# Reshaping a minibinder against an archaeal PFL domain protein

A proline sat in the middle of the binding site, in a helical stretch of the target that ran from small alanine and glycine residues to a neighboring tyrosine and phenylalanine. The target was a PFL domain-containing protein from Archaea, and the sequence shown may be just one domain of it.

Target sequence: MKEEKPQIPREEEMIQKCIDPTTGRDITAEHINQRLKELEKLANNIIENAIEEFKNNPDKKRTVYEKNYWELHQKLGVGSIGPATAAAGPLMYFKMDELADNLEISREERIS

Starting binder: SLRDKFKKLLKVFSKAIKKKSKKLLKELKEIYEEIKEEVEGDPEADPEEYEILFNSFILVKTAENIVNN

Here is the predicted structure of the unmutated complex.
Amino acid sequence: MKEEKPQIPREEEMIQKCIDPTTGRDITAEHINQRLKELEKLANNIIENAIEEFKNNPDKKRTVYEKNYWELHQKLGVGSIGPATAAAGPLMYFKMDELADNLEISREERIS
Amino acid sequence: SLRDKFKKLLKVFSKAIKKKSKKLLKELKEIYEEIKEEVEGDPEADPEEYEILFNSFILVKTAENIVNN
């Protein structure tokens, strides 16, 4: 999976060396853990808003689901923000299932 | 499940880098090997499973760098 390169560090190599590819600064454990917390909070806010929207518009269940499914995709599927980004993809899938569970979307009706 | 293993991996990762603990790094690598065996042993693994495997590897390498430096 890892590629060895003799050239100027690329984004992939910078992540392995814990350097933020956007700023070039060393990524500390505190920064990584804060970013993980922020990603979880962002996903949870989307789900909480979806639950409230569903409560207020129970006849629009499908619309609420699709809108917030793609919001999770957009917000968690974006970024090259260092090592915390490696958690964002799997987290996105976990939160998409959590969204569907809370909106009572059956397994066969879920976006895949 | 694979998702449970990845969630456990994340928890151990967070602690390992905070404490710079070689013991926790070893535990992290063990969880990674479980994930790898489950994904690579499944001929019908889907995109989520491969994403979990790939990102698990990245997290282990990140933790190695932080713990050992």

The 69-residue minibinder approached with its first and third helices, whose F6, I52 and N55 gathered around that proline, the target's P90. All structures and binding effects described here were predicted from computer-built interfaces, and none was measured. Each step applied one or more substitutions to the best design so far and was judged against it.

## Step 1: Positions 3, 52 and 55

Changing R to A at position 3, I to G at position 52 and N to D at position 55 was expected to enhance affinity. In helix 1, R3 had formed a salt bridge with the target's D97 but lay near its like-charged R107. A3 gave up both interactions and settled against target Y93, F94 and D97. In helix 3, G52 withdrew most of its predecessor's contact with target P90, while D55 added a hydrogen bond to the backbone of target G89.

The binder shifted, bringing its L2 and F6 onto target Y93 and its L10 onto P90. Smaller side chains may have allowed a closer fit, though no single substitution could be credited. All three were carried forward.

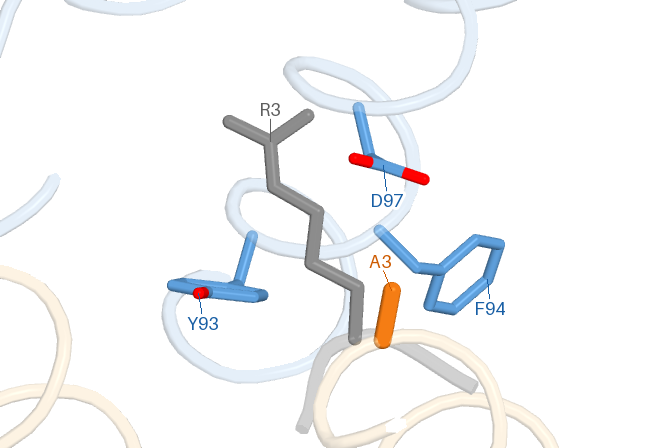
R to A at position 3 beside target Y93, F94 and D97, with the old binder laid onto the new pose (old side chain gray, new one orange, target residues blue). Here and below, any dashes link polar atoms that lie close in one sampled model; only those that persist from model to model count as bonds in the text.

## Step 2: Position 2

L to W at position 2 was expected to reduce affinity sharply. L2, at the start of helix 1, had rested on target Y93, whereas the variant could not be placed reliably on the target. The indole may have been too bulky for this spot, and leucine stayed.

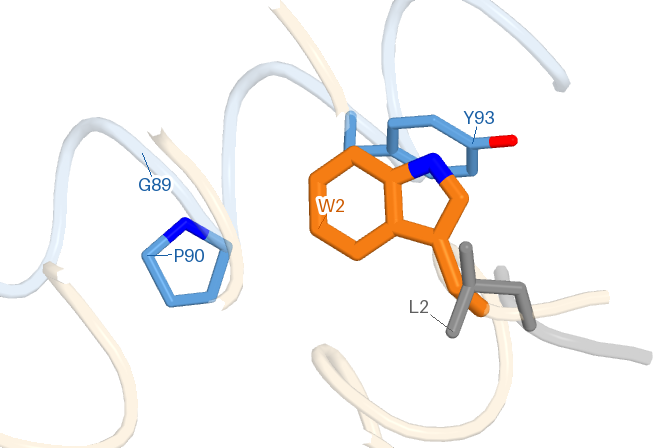
L to W at position 2, overlaid on the earlier pose, near target P90 and Y93.

## Step 3: Position 55

A large loss of affinity was predicted for D to L at position 55. D55 had lain against target A86, G89 and P90, and without it no dependable binding pose emerged. Leucine resembles aspartate in shape, but its side chain cannot hydrogen-bond, which suggested that the polar link to the G89 backbone mattered.

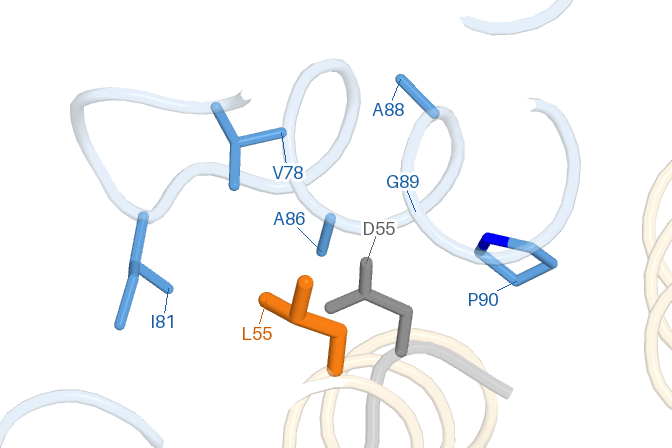
D to L at position 55 among target A86, G89 and P90.

## Step 4: Positions 7, 17 and 55

Together, K to W at position 7, I to Q at position 17 and D to M at position 55 were expected to reduce affinity greatly. K7 had leaned on target F94, and I17 on target A29, I32 and N33. The variant's placement was too uncertain to assign new contacts. Removing D55 was a plausible cause given step 3, but either helix 1 substitution could have contributed.

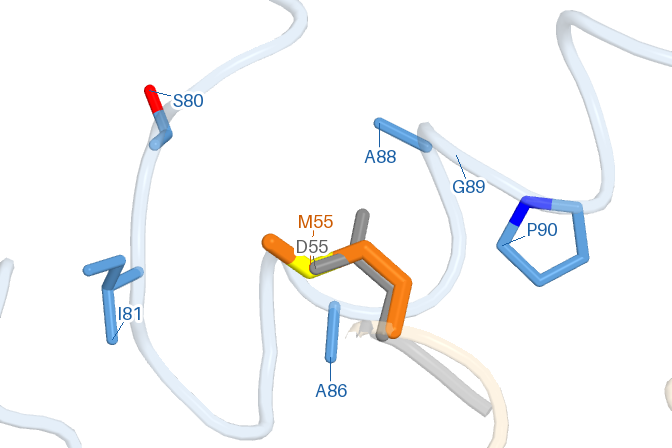
D to M at position 55, overlaid on the earlier pose, near target A86, G89 and P90.

## Step 5: Positions 7 and 49

Affinity was expected to fall with K to L at position 7 and E to V at position 49. L7 still met target F94, and V49 still met target Y93, but the hydrogen bond from E49 to that tyrosine was gone. That loss may have contributed, although its effect could not be separated from the change at position 7.

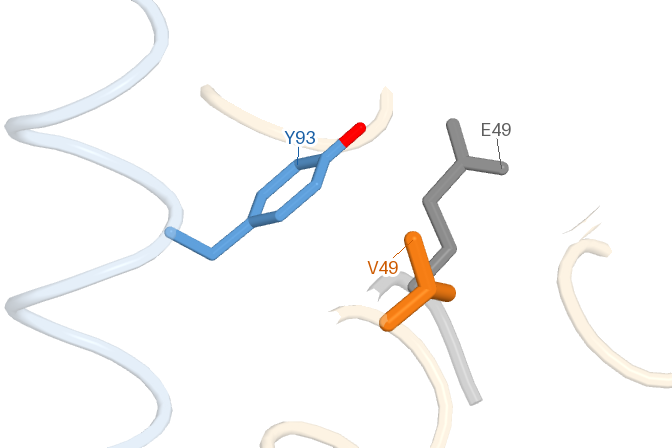
E to V at position 49 beside target Y93.

## Step 6: Positions 14, 18 and 56

S to D at position 14, K to R at position 18 and S to T at position 56 were expected to reduce affinity markedly. S14 had hydrogen-bonded to target N33, whereas D14 touched target L36 instead. Positions 18 and 56 only grazed the target before and after, so the lost pairing with N33 was the likeliest explanation.

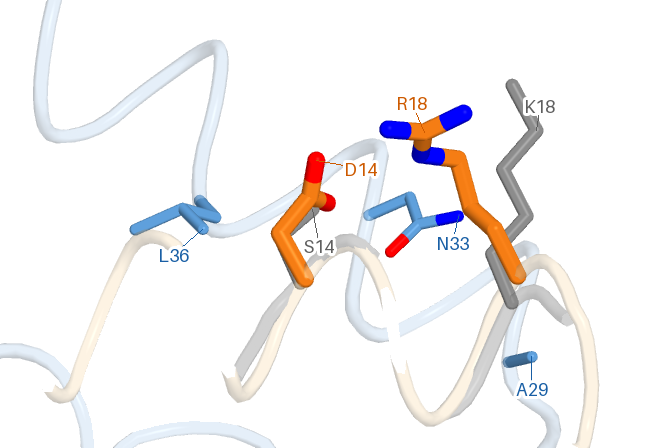
S to D at position 14 and K to R at position 18, with target A29, N33 and L36.

## Step 7: Position 3

On its own, A to L at position 3 brought a steep drop in predicted affinity. A3 had nestled against target Y93, F94 and D97, and the leucine variant had no trustworthy pose. Both residues are nonpolar, so the result pointed to limited room in the arrangement adopted in step 1.

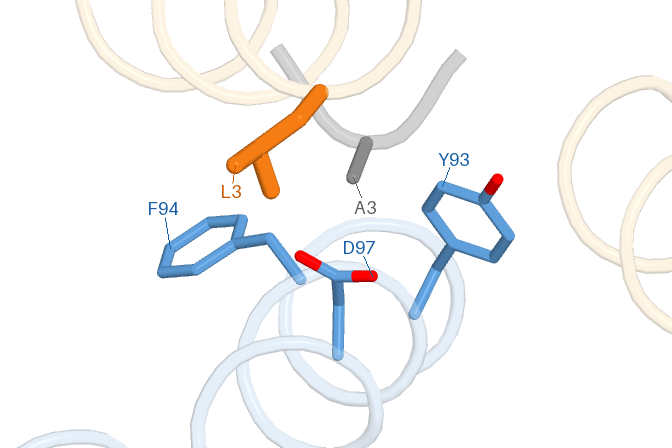
A to L at position 3 facing target Y93, F94 and D97.

## Step 8: Position 51

E to F at position 51 was expected to leave affinity about the same. E51, in helix 3, had only brushed target V78, and F51 found no lasting contact. A hydrophobic side chain presumably offers little unless it can lie against something. The substitution was not kept.

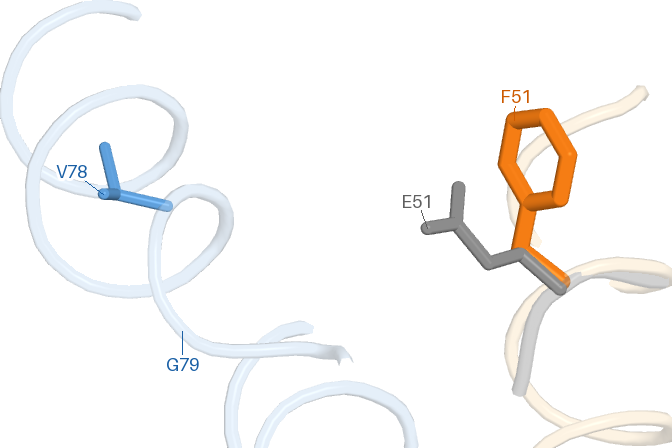
E to F at position 51 near target V78 and G79.

## Step 9: Positions 48, 55 and 59

Combining E to S at position 48, D to T at position 55 and L to H at position 59 was expected to reduce affinity severely. Along helix 3, E48 had hydrogen-bonded to target Y69, D55 had bonded to the target's backbone, and L59 had covered target A86 and A87. With all three altered, the complex could not be modelled with confidence, and their separate effects remained unknown.

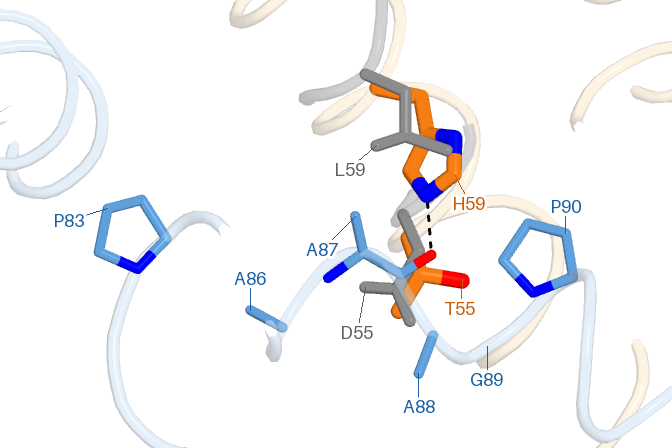
L to H at position 59 and D to T at position 55, with target A86, A87, G89 and P90.

## Step 10: Positions 9, 14 and 18

Much weaker binding was predicted for L to Y at position 9, S to T at position 14 and K to L at position 18. L9 and K18 had been marginal to the interface, while S14 had bonded to target N33. Threonine keeps a hydroxyl, but its extra methyl may have disturbed that geometry. Without a reliable pose or an isolated substitution, this remained a guess.

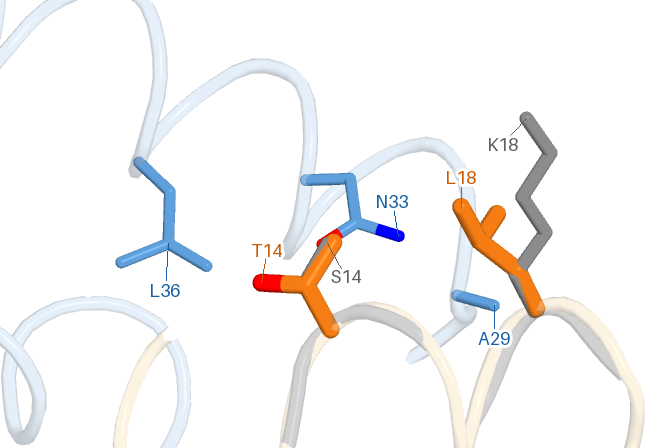
S to T at position 14 and K to L at position 18, overlaid on the earlier pose, near target A29, N33 and L36.

## Step 11: Positions 44 and 51

E to K at position 44 and E to I at position 51 were expected to enhance affinity. Position 44, in a loop, had no stable target contact in either form, but I51 now packed against target V78. The binder's E48 also gained packing on target Y69, while its E49 lost the hydrogen bond to target Y93. Isoleucine seemed to fit where phenylalanine had not, although the charge reversal in the loop may also have helped. Both substitutions were kept.

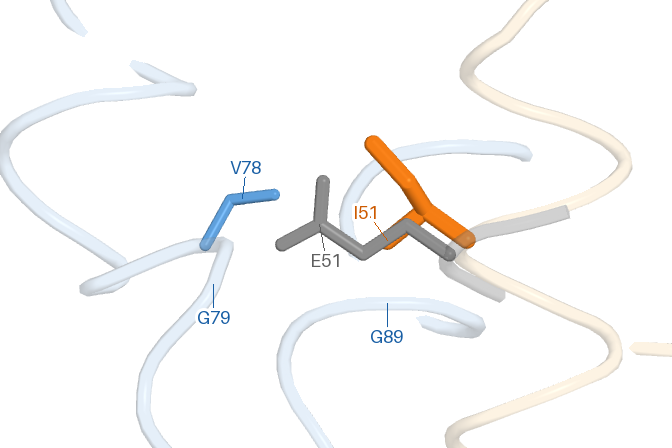
E to I at position 51 with target V78, G79 and G89.

## Step 12: Positions 3 and 48

Pairing A to Q at position 3 with E to K at position 48 was expected to reduce affinity greatly. Q3 retained target F94 but lost Y93 and D97. E48 had hydrogen-bonded to target Y69 and H73, whereas K48 lay on Y93, and the binder's I51 left target V78. Crowding at position 3 would agree with step 7, though either substitution could have been responsible.

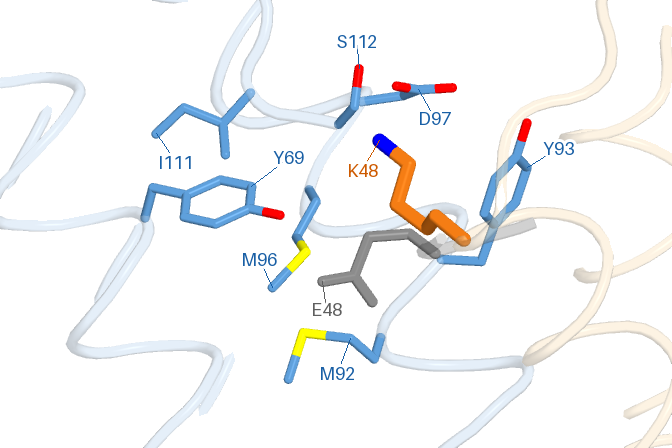
E to K at position 48 among target Y69, M92, Y93 and M96.

## Step 13: Position 48

A gain in affinity was predicted for E to L at position 48. Leucine surrendered the hydrogen bonds to target Y69 and H73 and lay against target M92, Y93 and M96. These methionines and the tyrosine ring offered a largely nonpolar surface, and covering it probably outweighed the lost bonds, which had to compete with water. L48 joined the best design so far.

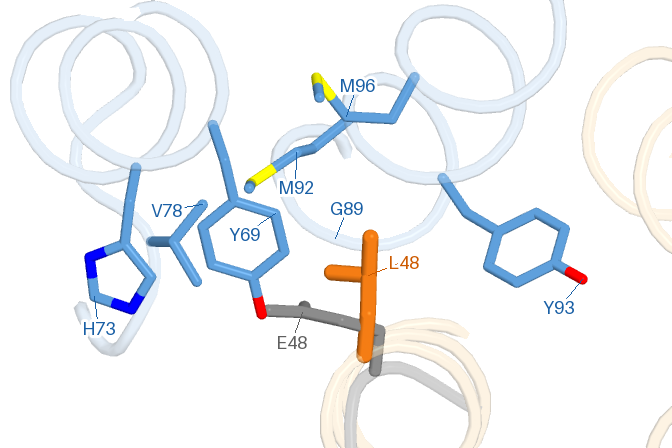
E to L at position 48 with target Y69, H73, M92, Y93 and M96.

## Step 14: Positions 55 and 59

D to I at position 55 and L to F at position 59 were expected to reduce affinity sharply. The original pair had covered target A86, A87, G89 and P90, and the variant found no convincing placement. Isoleucine could not supply aspartate's hydrogen bond, echoing step 3, while the part played by phenylalanine was unresolved.

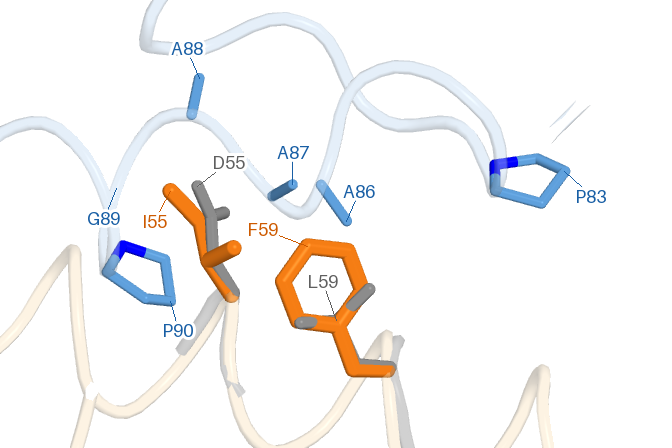
D to I at position 55 and L to F at position 59, overlaid on the earlier pose, near target A86, A87, G89 and P90.

## Step 15: Positions 2, 17 and 55

With L to Y at position 2, I to R at position 17 and D to L at position 55, predicted affinity fell steeply. The binder's position became uncertain. This variant enlarged the residue facing target Y93, put a charge beside the nonpolar target A29 and I32, and repeated a substitution that had been damaging alone in step 3.

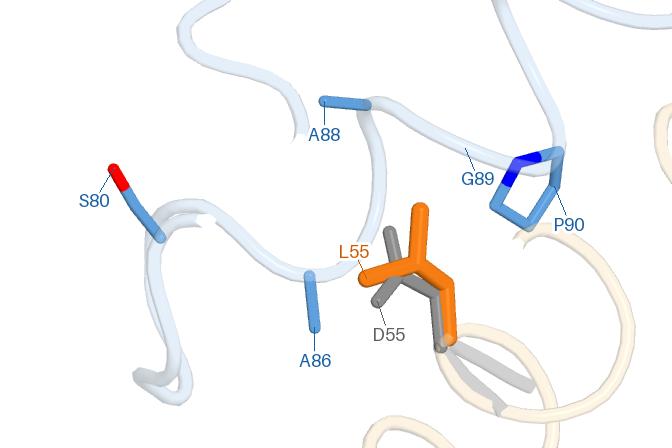
D to L at position 55, overlaid on the earlier pose, near target A86, G89 and P90.

## Step 16: Positions 48 and 54

L to F at position 48 and F to K at position 54 were expected to reduce affinity by a wide margin. F48 met target Y69 in place of M92, Y93 and M96, and K54 did not maintain the contact F54 had made with target I81. Losing nonpolar packing at both positions was the likely cost, despite a new contact between the binder's N65 and target C18.

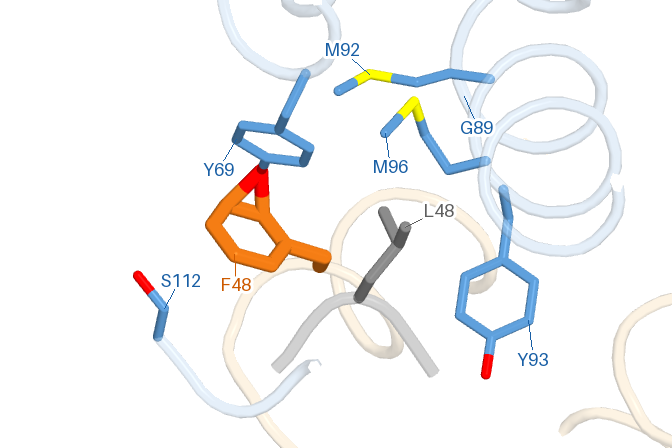
L to F at position 48 among target Y69, M92, Y93 and M96.

## Step 17: Position 52

G to L at position 52 was expected to reduce affinity. Glycine had scarcely reached target G89 and P90, while leucine pressed on G89 and Y93. However, the binder's L48 lost target Y93 and M96, and its I51 lost target V78. The added side chain apparently acted as a wedge, gaining contact at its neighbors' expense, so glycine stayed.

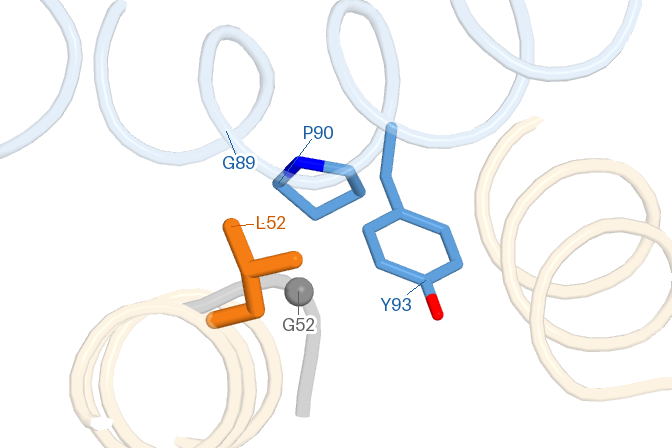
G to L at position 52 facing target G89, P90 and Y93.

## Step 18: Position 6

Little change in affinity was expected from F to W at position 6. Either ring lay on target P90 and Y93, although with tryptophan the binder's L48 lost target M96 and its D55 no longer packed against target G89. The position seemed to tolerate a larger aromatic without benefiting, and F6 was retained.

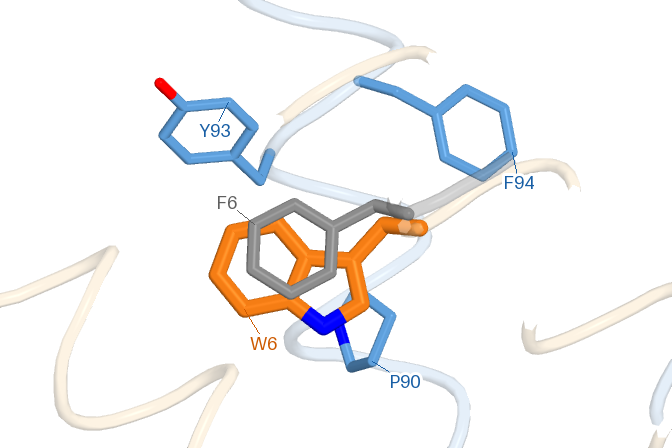
F to W at position 6 beside target P90, Y93 and F94.

## Step 19: Positions 51 and 59

Lower affinity was predicted for I to V at position 51 with L to F at position 59. The shorter V51 no longer reached target V78, and F59 met target A87 and P90 where leucine had covered A86 and A87. New contacts appeared elsewhere, including the binder's F13 on target L36, but its L10 lost target A87 and its T62 lost target P83. The rearranged packing apparently fitted less well, though neither substitution was tested alone.

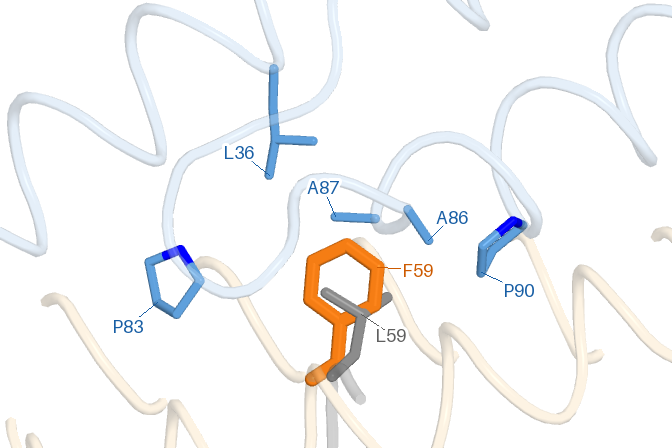
L to F at position 59 with target P83, A86, A87 and P90.

## The resulting design

The best design overall came from step 13, and its predicted affinity was far above that of the start. It carried A3, G52 and D55 from step 1, K44 and I51 from step 11, and L48.

Final binder: SLADKFKKLLKVFSKAIKKKSKKLLKELKEIYEEIKEEVEGDPKADPLEYIGLFDSFILVKTAENIVNN

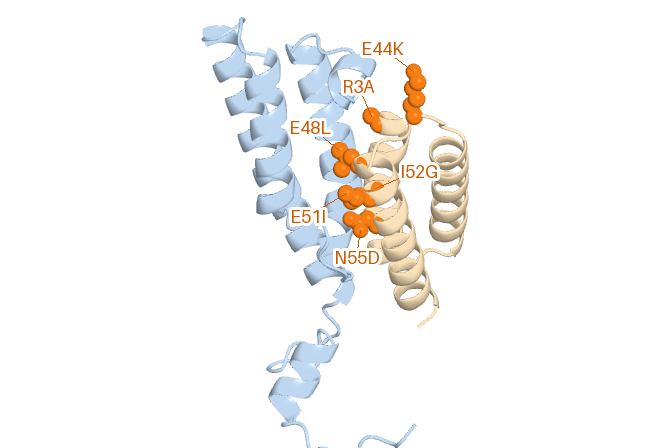
The final complex, with the target pale blue, the binder pale orange and the side chains that differ from the start as orange spheres.

## What this target wanted from a binder

At the center of the site, the predictions favored aspartate at binder position 55, hydrogen-bonded to the backbone of target G89, and very small residues at positions 3 and 52, which appeared to let both helices sit close. Around these they favored medium-sized aliphatic side chains: L48 on target M92, Y93 and M96, I51 on target V78, and L59 on target A86 and A87. Of those three, only L48 was supported by an isolated substitution.

On helix 1, the favored design placed L2 on target Y93, an aromatic at position 6 over target P90 and Y93, and L10 against P90 and its neighbors. It also kept S14 bonded to target N33, I17 on target I32 and, in helix 3, F54 on target I81, although these three were changed only in combinations.

The predictions argued against a nonpolar residue at position 55, extra bulk at positions 2, 3 and 52, and assuming that a larger hydrophobic side chain would pack better, since no step that introduced an aromatic ring was expected to enhance affinity.